Interviewer: The target is an antibiotic biosynthesis monooxygenase from Planctomycetaceae, or possibly one domain of it: MIYVNVLLTVREAADVPEIRQLLQKQGELSRAEPGCLRFEVYQSKNDSKVFILNEHWESQTALDAHRLAEAYTTIYVPRVLPRVDRVPHPSGLVQ

The starting nanobody, numbered sequentially along its chain, is: DVQLQASGGGSVQAGGSLRLSCVASQNISEMLVMGWYRQVPGSQRERVALIVGEKTKYAGSVEGRFTISRDNAKNSIYLQMNNLKPEDSAVYYCRAVYDRTYWGQGTQVTVSS

The predicted pose of the binder on its target:
């Protein structure tokens, strides 16, 4: 089980509506990928420029495949990443 | 910033082989995606090969002839190009995605009939 929590901060407020829409599409496509157990996108209520991606992958192989798949290669990398500051948090589950 | 240095291009006759190298200024294990693209004058850069961990993806036109690989200890990725054809002639660029997309300067590959 691979857990990743990603903090994305949109650099320009004017981009927030489009980034929100793109991340929604990314979530929809990612949830359909083999080995994706969870892909949820949250927008902070305290700062509308801040988004959190909560990702669960069954294996490192599944996560590696995700980075070659449609959502990542056609949406995230070319359209989202250029307009955000990204801070990834690979995580362990605390129970 | 990530700096990428591509090398290994050159001239070769059809059917020949070349190996391209790309050295990164940062640890490539931290990159989200790395790969090779190519461009002929007047066209957009086209994807040739991608690598993430042990997973690879190839353009259909090069599958079976080209192999992408990585060596984390040398901070490098490679493109082994076998059975080269004149249509493979292009400037080849390495690409890394980290916090954003970074490109190398390119290396010319010329394949003659």
């Amino acid at each position: 089980m691979i857990y990743v929590n990603v903090l994305l901060t949109v650099r320009e407020a004017a981009d927030v509506p489009e980034i929100r829409q793109l991340l929604q599409k990314q979530g929809e496509l990612s949830r359909a990928e083999p080995g994706c157990l969870r892909f949820e996108v949250y927008q902070s209520k305290n700062d509308s420029k801040v988004f959190i991606l909560n990702e669960h992958w069954e294996s490192q192989t599944a996560l590696d495949a995700h980075r070659l798949a449609e959502a990542y290669t056609t949406i995230y990398v070319p359209r989202v990443l250029p307009r955000v500051d990204r801070v990834p948090h690979p995580s362990g589950l605390v129970q | 910033d990530v700096q990428l240095q591509a090398s290994g291009g050159g001239s070769v006759q059809a059917g020949g082989s070349l190996r391209l190298s790309c050295v990164a200024s940062q640890n490539i294990s931290e990159m989200l995606v790395m790969g090779w693209y190519r461009q002929v004058p007047g066209s957009q850069r086209e994807r040739v090969a991608l690598i993430v961990g042990e997973k690879t993806k190839y353009a259909g036109s090069v599958e079976g002839r080209f192999t992408i690989s990585r060596d984390n200890a040398k901070n490098s990725i490679y493109l082994q190009m076998n059975n080269l054809k004149p249509e493979d002639s292009a400037v080849y660029y390495c690409r890394a995605v980290y916090d954003r997309t970074y490109w190398g300067q390119g290396t010319q590959v010329t394949v003659s009939s």

Designer: None of these binders has been made or tested, and all structures and binding effects are predictions.

Interviewer: The first mutant changes K to A at position 55, in the binder's CDR2. The starting design has no reliable pose to show what K55 touches. Does this improve binding, or is it a liability?

Designer: It improves predicted binding and becomes the current lead. A55 rests against the target's D64. A methyl group probably fits here more easily than a long lysine, despite lysine's complementary charge.

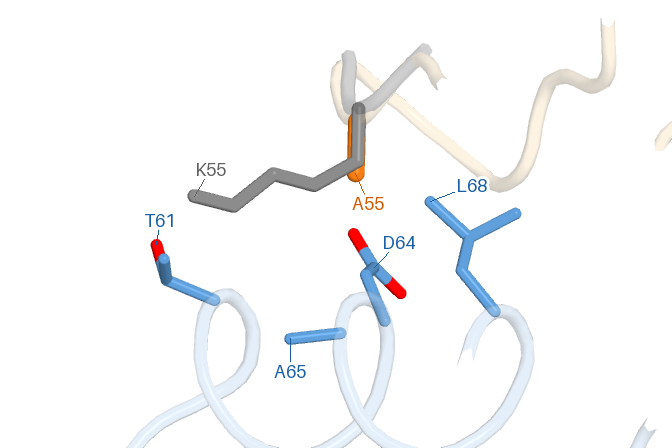
K to A at position 55 near target T61, D64, A65 and L68, with the old side chain gray, the new one orange and target residues blue. Only one of the repeated predictions is pictured each time, with dashes for its possible hydrogen bonds; the text follows the consensus of the predictions, so the two can differ.

Interviewer: Next come L to D at position 32 in CDR1 and V to F at position 97 in CDR3. L32 lies against target R86, and V97 against target V77. Would binding get stronger?

Designer: No, it is predicted to weaken sharply, and the pose becomes uncertain. Charge replacing a hydrophobic contact and crowding by a ring are both plausible causes, but this pair can't separate them.

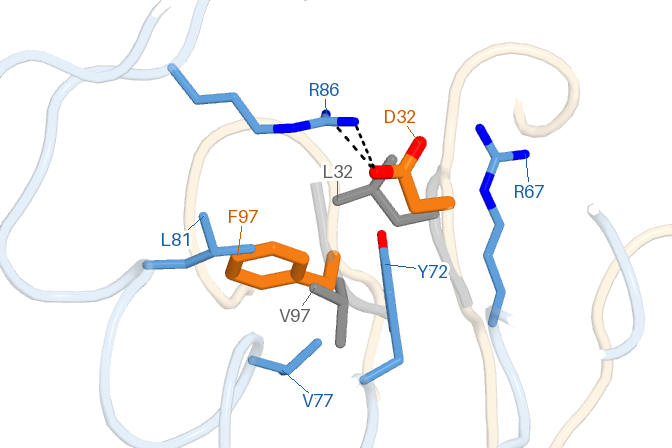
L to D at position 32 and V to F at position 97, with target R67, Y72, V77, L81 and R86.

Interviewer: The binder's E54, in CDR2, only grazes target D64. Gain, loss or no change from E to Y at position 54?

Designer: A predicted loss, with no dependable pose left. So light an original contact doesn't explain why.

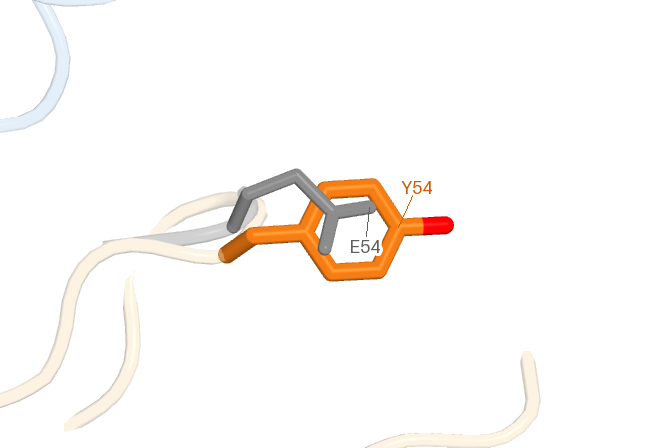
E to Y at position 54, with no target residue close enough to draw.

Interviewer: E30, in CDR1, has no consistent contact with the target. Would E to D at position 30 bind better or worse than the current lead?

Designer: About the same in the model, so the lead keeps E30. Aspartate makes no lasting contact either, and shortening an unengaged side chain while keeping its charge probably changes little.

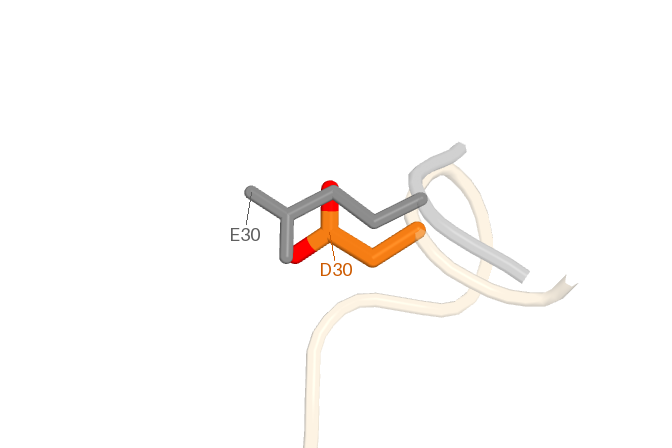
E to D at position 30, with no target residue near enough to show.

Interviewer: V33, also in CDR1, sits against target Y72. How does V to P at position 33 compare with the current lead?

Designer: It is predicted to underperform badly, and no clear pose remains. Proline restricts the backbone and removes its amide hydrogen, which may distort the stretch facing Y72.

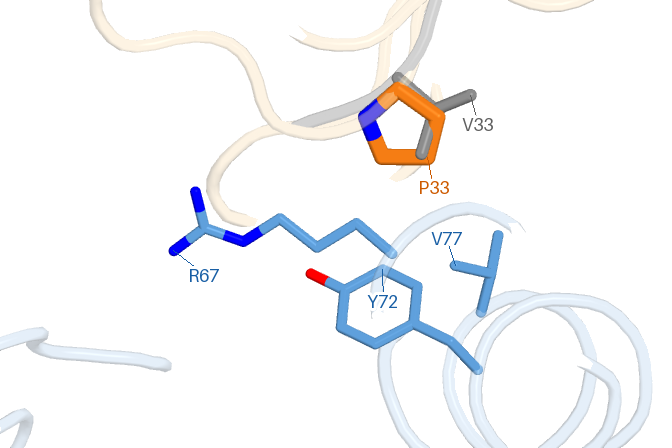
V to P at position 33, with target R67, Y72 and V77.

Interviewer: G53, in CDR2, brushes target D64. What does G to E at position 53 do to affinity?

Designer: It lowers predicted affinity greatly, leaving the placement uncertain. The loop may need glycine's flexibility or small size, and a new negative charge near D64 could add repulsion.

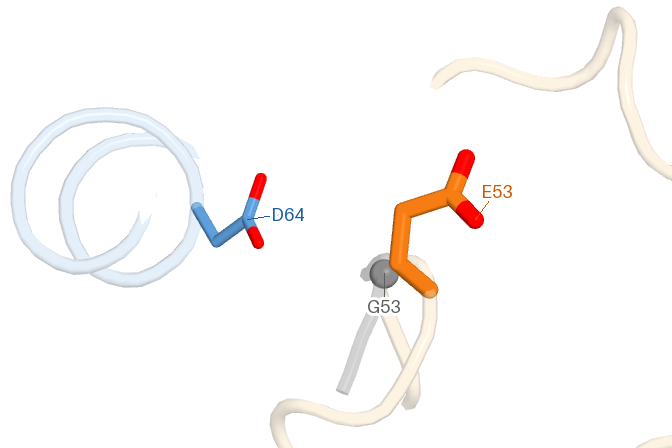
G to E at position 53, with target D64.

Interviewer: Back to the binder's L32, which leans on target R86. Is L to Q at position 32 an improvement or a liability?

Designer: A serious predicted liability, again without a trustworthy pose. Glutamine is uncharged and similar in size, so this suggests that leucine's branched, hydrophobic surface matters, perhaps against the nonpolar part of the arginine.

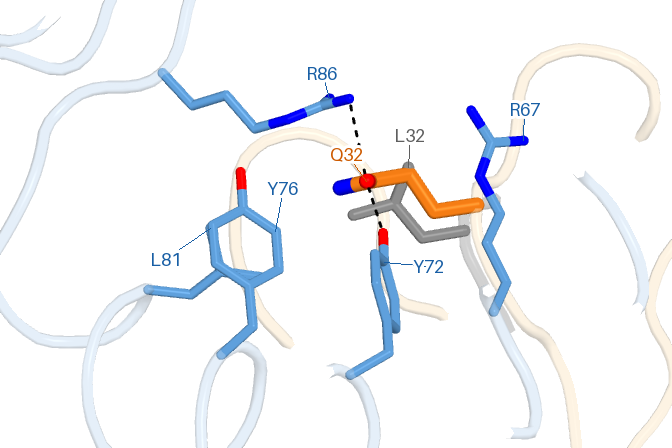
L to Q at position 32, with target R67, Y72, Y76, L81 and R86.

Interviewer: V52, in CDR2, contacts target D64, R67 and L68. With V to A at position 52, would binding get stronger?

Designer: Yes, much stronger by prediction, and this becomes the current lead. A52 itself keeps only L68, but other binder residues gain. V33 reaches target R67, A55 reaches L68, and the backbone of E54 forms a hydrogen bond to D64. Valine probably props the loop away from the helix, while alanine lets it settle.

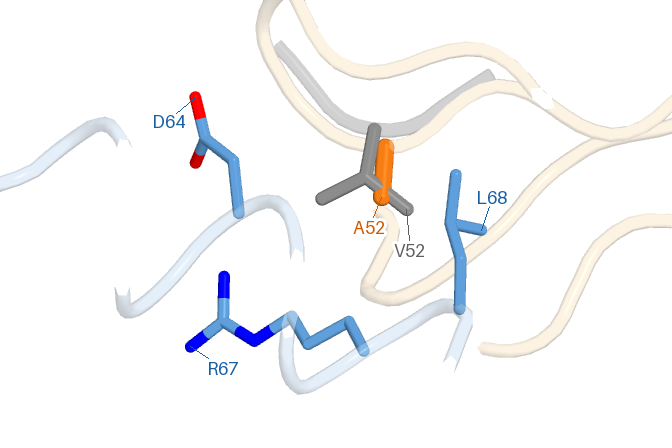
V to A at position 52, with target D64, R67 and L68.

Interviewer: K57, in CDR2, lies along target L68 and hydrogen-bonds to its backbone. Gain, loss or no change from K to Y at position 57?

Designer: A large predicted loss. The hydrogen bond disappears and Y57 only skims L68. The rigid ring probably can't place a donor where that backbone needs it.

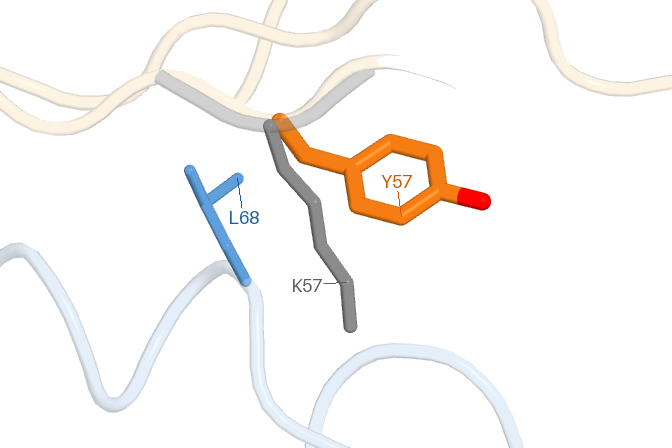
K to Y at position 57, with target L68.

Interviewer: Now take A to V at position 52 with E to R at position 54. A52 contacts target L68, and E54's backbone bonds to target D64. Better or worse than the current lead?

Designer: Far worse in the prediction. Valine regains its old contacts, but the hydrogen bond goes, as do V33's contact with R67 and A55's with L68. R54 hardly meets D64. This undoes what alanine achieved, so valine is the likely cause, though arginine's share is unknown.

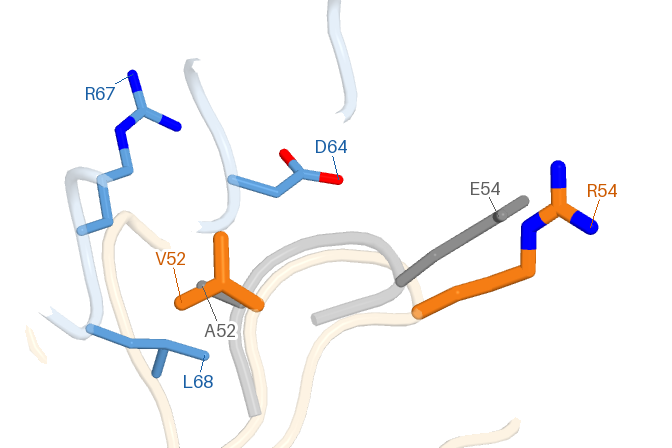
A to V at position 52 and E to R at position 54, with target D64, R67 and L68.

Interviewer: In CDR3, V97 rests on target V77 and D99 grazes target L81. How does V to T at position 97 with D to V at position 99 compare?

Designer: It is expected to underperform the current lead. T97 still meets V77, while V99 has no stable contact. A hydroxyl may suit that nonpolar spot poorly, but either substitution could be responsible.

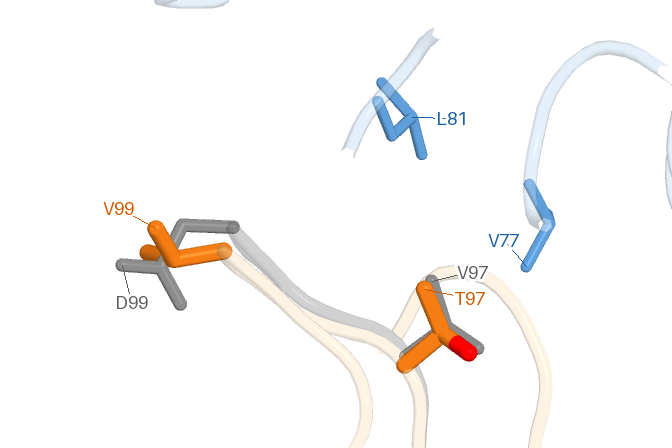
V to T at position 97 and D to V at position 99, with target V77 and L81.

Interviewer: What does D to R at position 99 do to affinity, given the aspartate's faint contact with target L81?

Designer: Nothing meaningful; predicted affinity holds steady, and the lead keeps D99. Arginine touches L81 just as lightly. Tolerance of a charge reversal suggests a peripheral position.

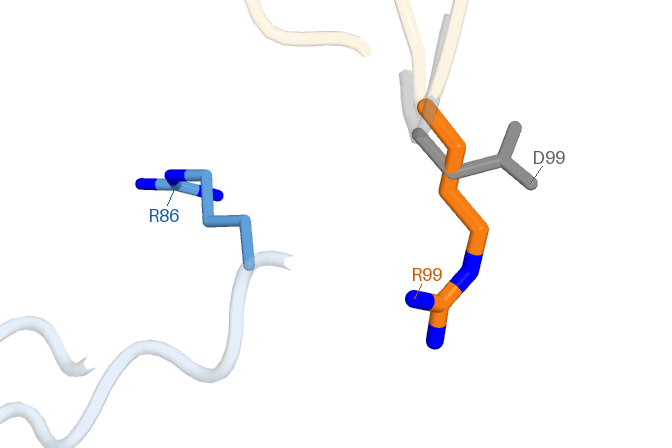
D to R at position 99, with target R86.

Interviewer: The binder's A55 nestles against target D64 and L68. Does A to R at position 55 help or hurt?

Designer: It hurts predicted binding. R55 contacts target T61, D64 and A65 but loses L68. Both lysine and arginine trail alanine here, so a compact fit seems to matter more than a positive charge near D64.

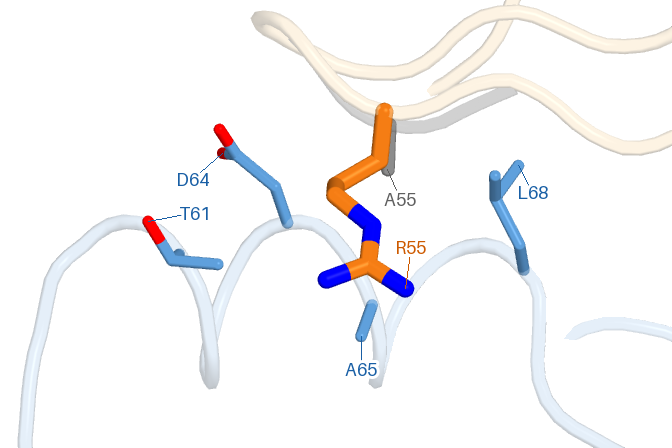
A to R at position 55, with target T61, D64, A65 and L68.

Interviewer: K57 still lies against target L68 and bonds to its backbone. If the binder carried K to N at position 57, would binding strengthen?

Designer: No, it is predicted to stay about the same, so K57 remains. Asparagine gives up the packing but keeps the hydrogen bond. Since tyrosine loses both, that bond looks more important than the packing or the charge.

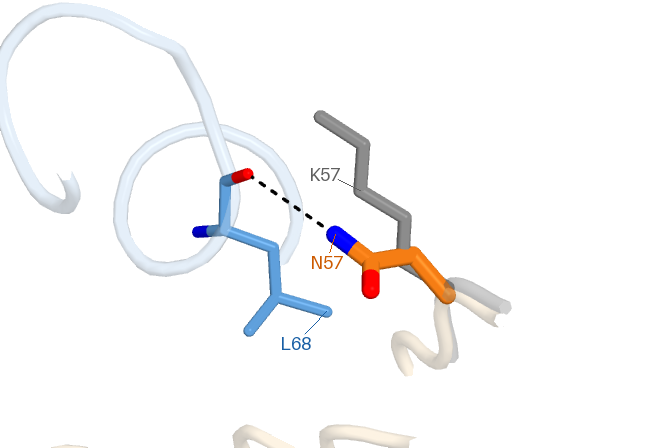
K to N at position 57, with target L68.

Interviewer: The binder's E54 bonds through its backbone to target D64. Gain, loss or no change from E to L at position 54?

Designer: No predicted change, and the lead stays. L54 makes the same bond, presumably because it doesn't depend on the glutamate side chain.

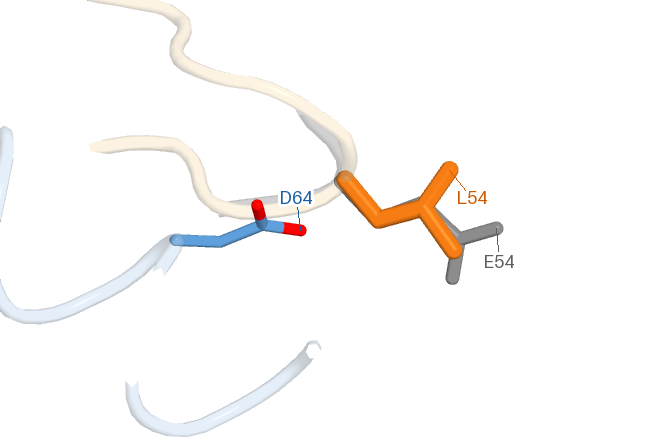
E to L at position 54, with target D64.

Interviewer: Would V to D at position 97, where valine meets target V77, bind better or worse than the current lead?

Designer: Much worse, the model says. D97 still sits against V77, so the contact survives but its chemistry changes. Pressing a carboxylate against a hydrophobic side chain probably strips away water with no compensating partner.

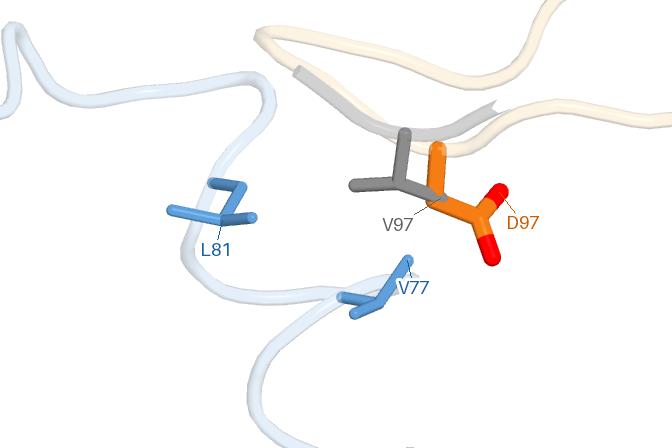
V to D at position 97, with target V77 and L81.

Interviewer: Consider E to D at position 54 with T to I at position 56. E54 has its backbone bond to target D64, and T56, also in CDR2, brushes target L68. How does the pair compare?

Designer: It is predicted to match the current lead and isn't carried forward. D54 keeps the bond, although its negative charge sits close to D64's, and I56 remains at the fringe of L68. Both may be harmless, or small effects may cancel.

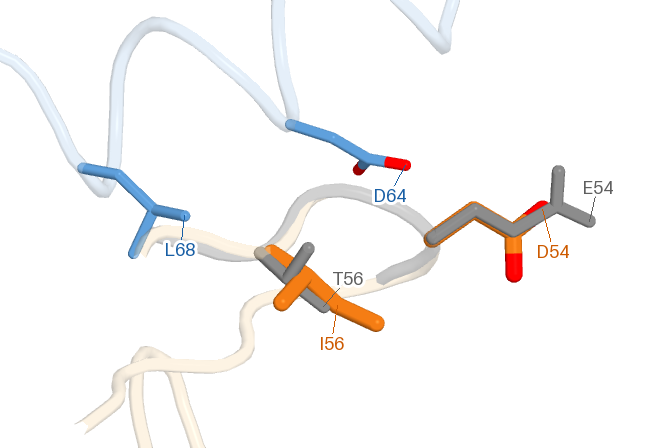
E to D at position 54 and T to I at position 56, with target D64 and L68.

Interviewer: What do A to V at position 52 and E to D at position 54 together do to affinity? The old residues supply a contact with target L68 and the backbone bond to target D64.

Designer: They lower predicted affinity sharply. V52 again meets D64, R67 and L68, while D54 loses the bond and only grazes D64. V33 leaves R67, and A55 leaves both D64 and L68. Aspartate is tolerated in the previous mutant, which again points to valine's bulk.

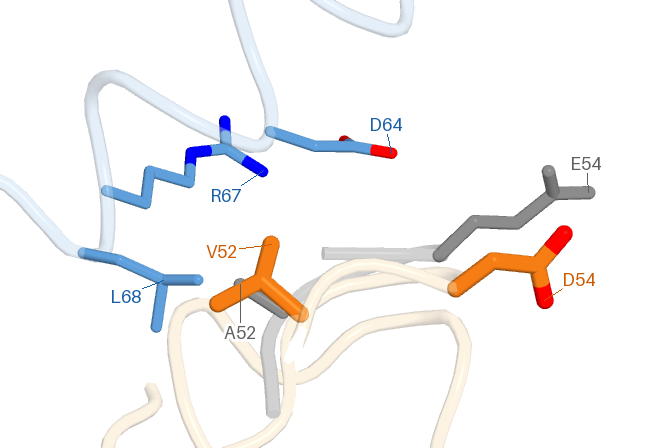
A to V at position 52 and E to D at position 54, with target D64, R67 and L68.

Interviewer: Take E to D at position 30 with T to V at position 101. E30 makes no regular target contact, and T101, in CDR3, lightly touches target V77. Improvement or liability?

Designer: A predicted improvement, and both substitutions enter the current lead. D30 stays unengaged and V101 still only brushes V77, so the contacts don't explain the gain. D30 alone is neutral in an earlier lead, which hints at the more hydrophobic V101, but that substitution is never tried alone.

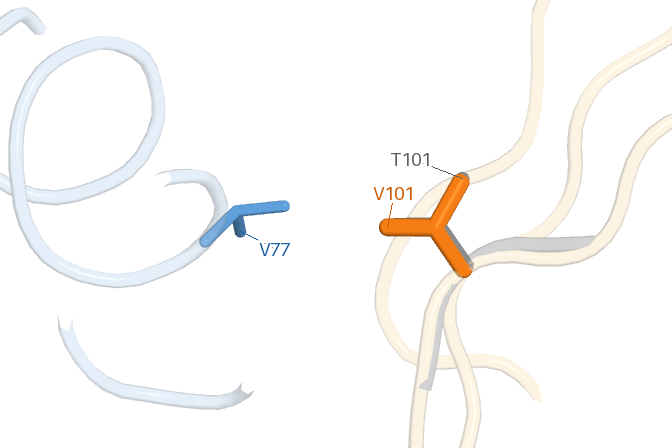
T to V at position 101, with target V77.

Interviewer: Which design comes out best overall?

Designer: That last mutant, carrying D30, A52, A55 and V101. It has a confidently modelled interface and is predicted to bind far better than the start: DVQLQASGGGSVQAGGSLRLSCVASQNISDMLVMGWYRQVPGSQRERVALIAGEATKYAGSVEGRFTISRDNAKNSIYLQMNNLKPEDSAVYYCRAVYDRVYWGQGTQVTVSS

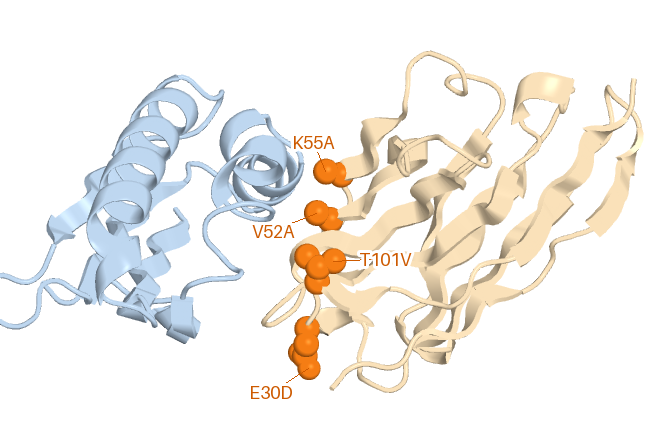
The final complex, with the target pale blue, the binder pale orange and side chains that differ from the start as orange spheres.

Interviewer: What does this target want from a binder?

Designer: The predictions favor a CDR2 that fits closely against the target helix bearing D64, R67 and L68. That means small residues at binder positions 52 and 55, glycine kept at 53, and L50 alongside target L68. Two hydrogen bonds hold the loop, one from the backbone of position 54 to D64, and one from lysine or asparagine at 57 to the backbone of L68.

Elsewhere they favor modest hydrophobic side chains, with binder L32 against target Y72 and R86, V33 against R67 and Y72, and V97 against V77. Valine at 101 may help, while positions 30 and 99 look more forgiving.

They disfavor extra bulk at 52, long basic residues at 55, glutamate at 53, tyrosine at 54 or 57, proline at 33, a polar residue at 32 and a negative charge at 97.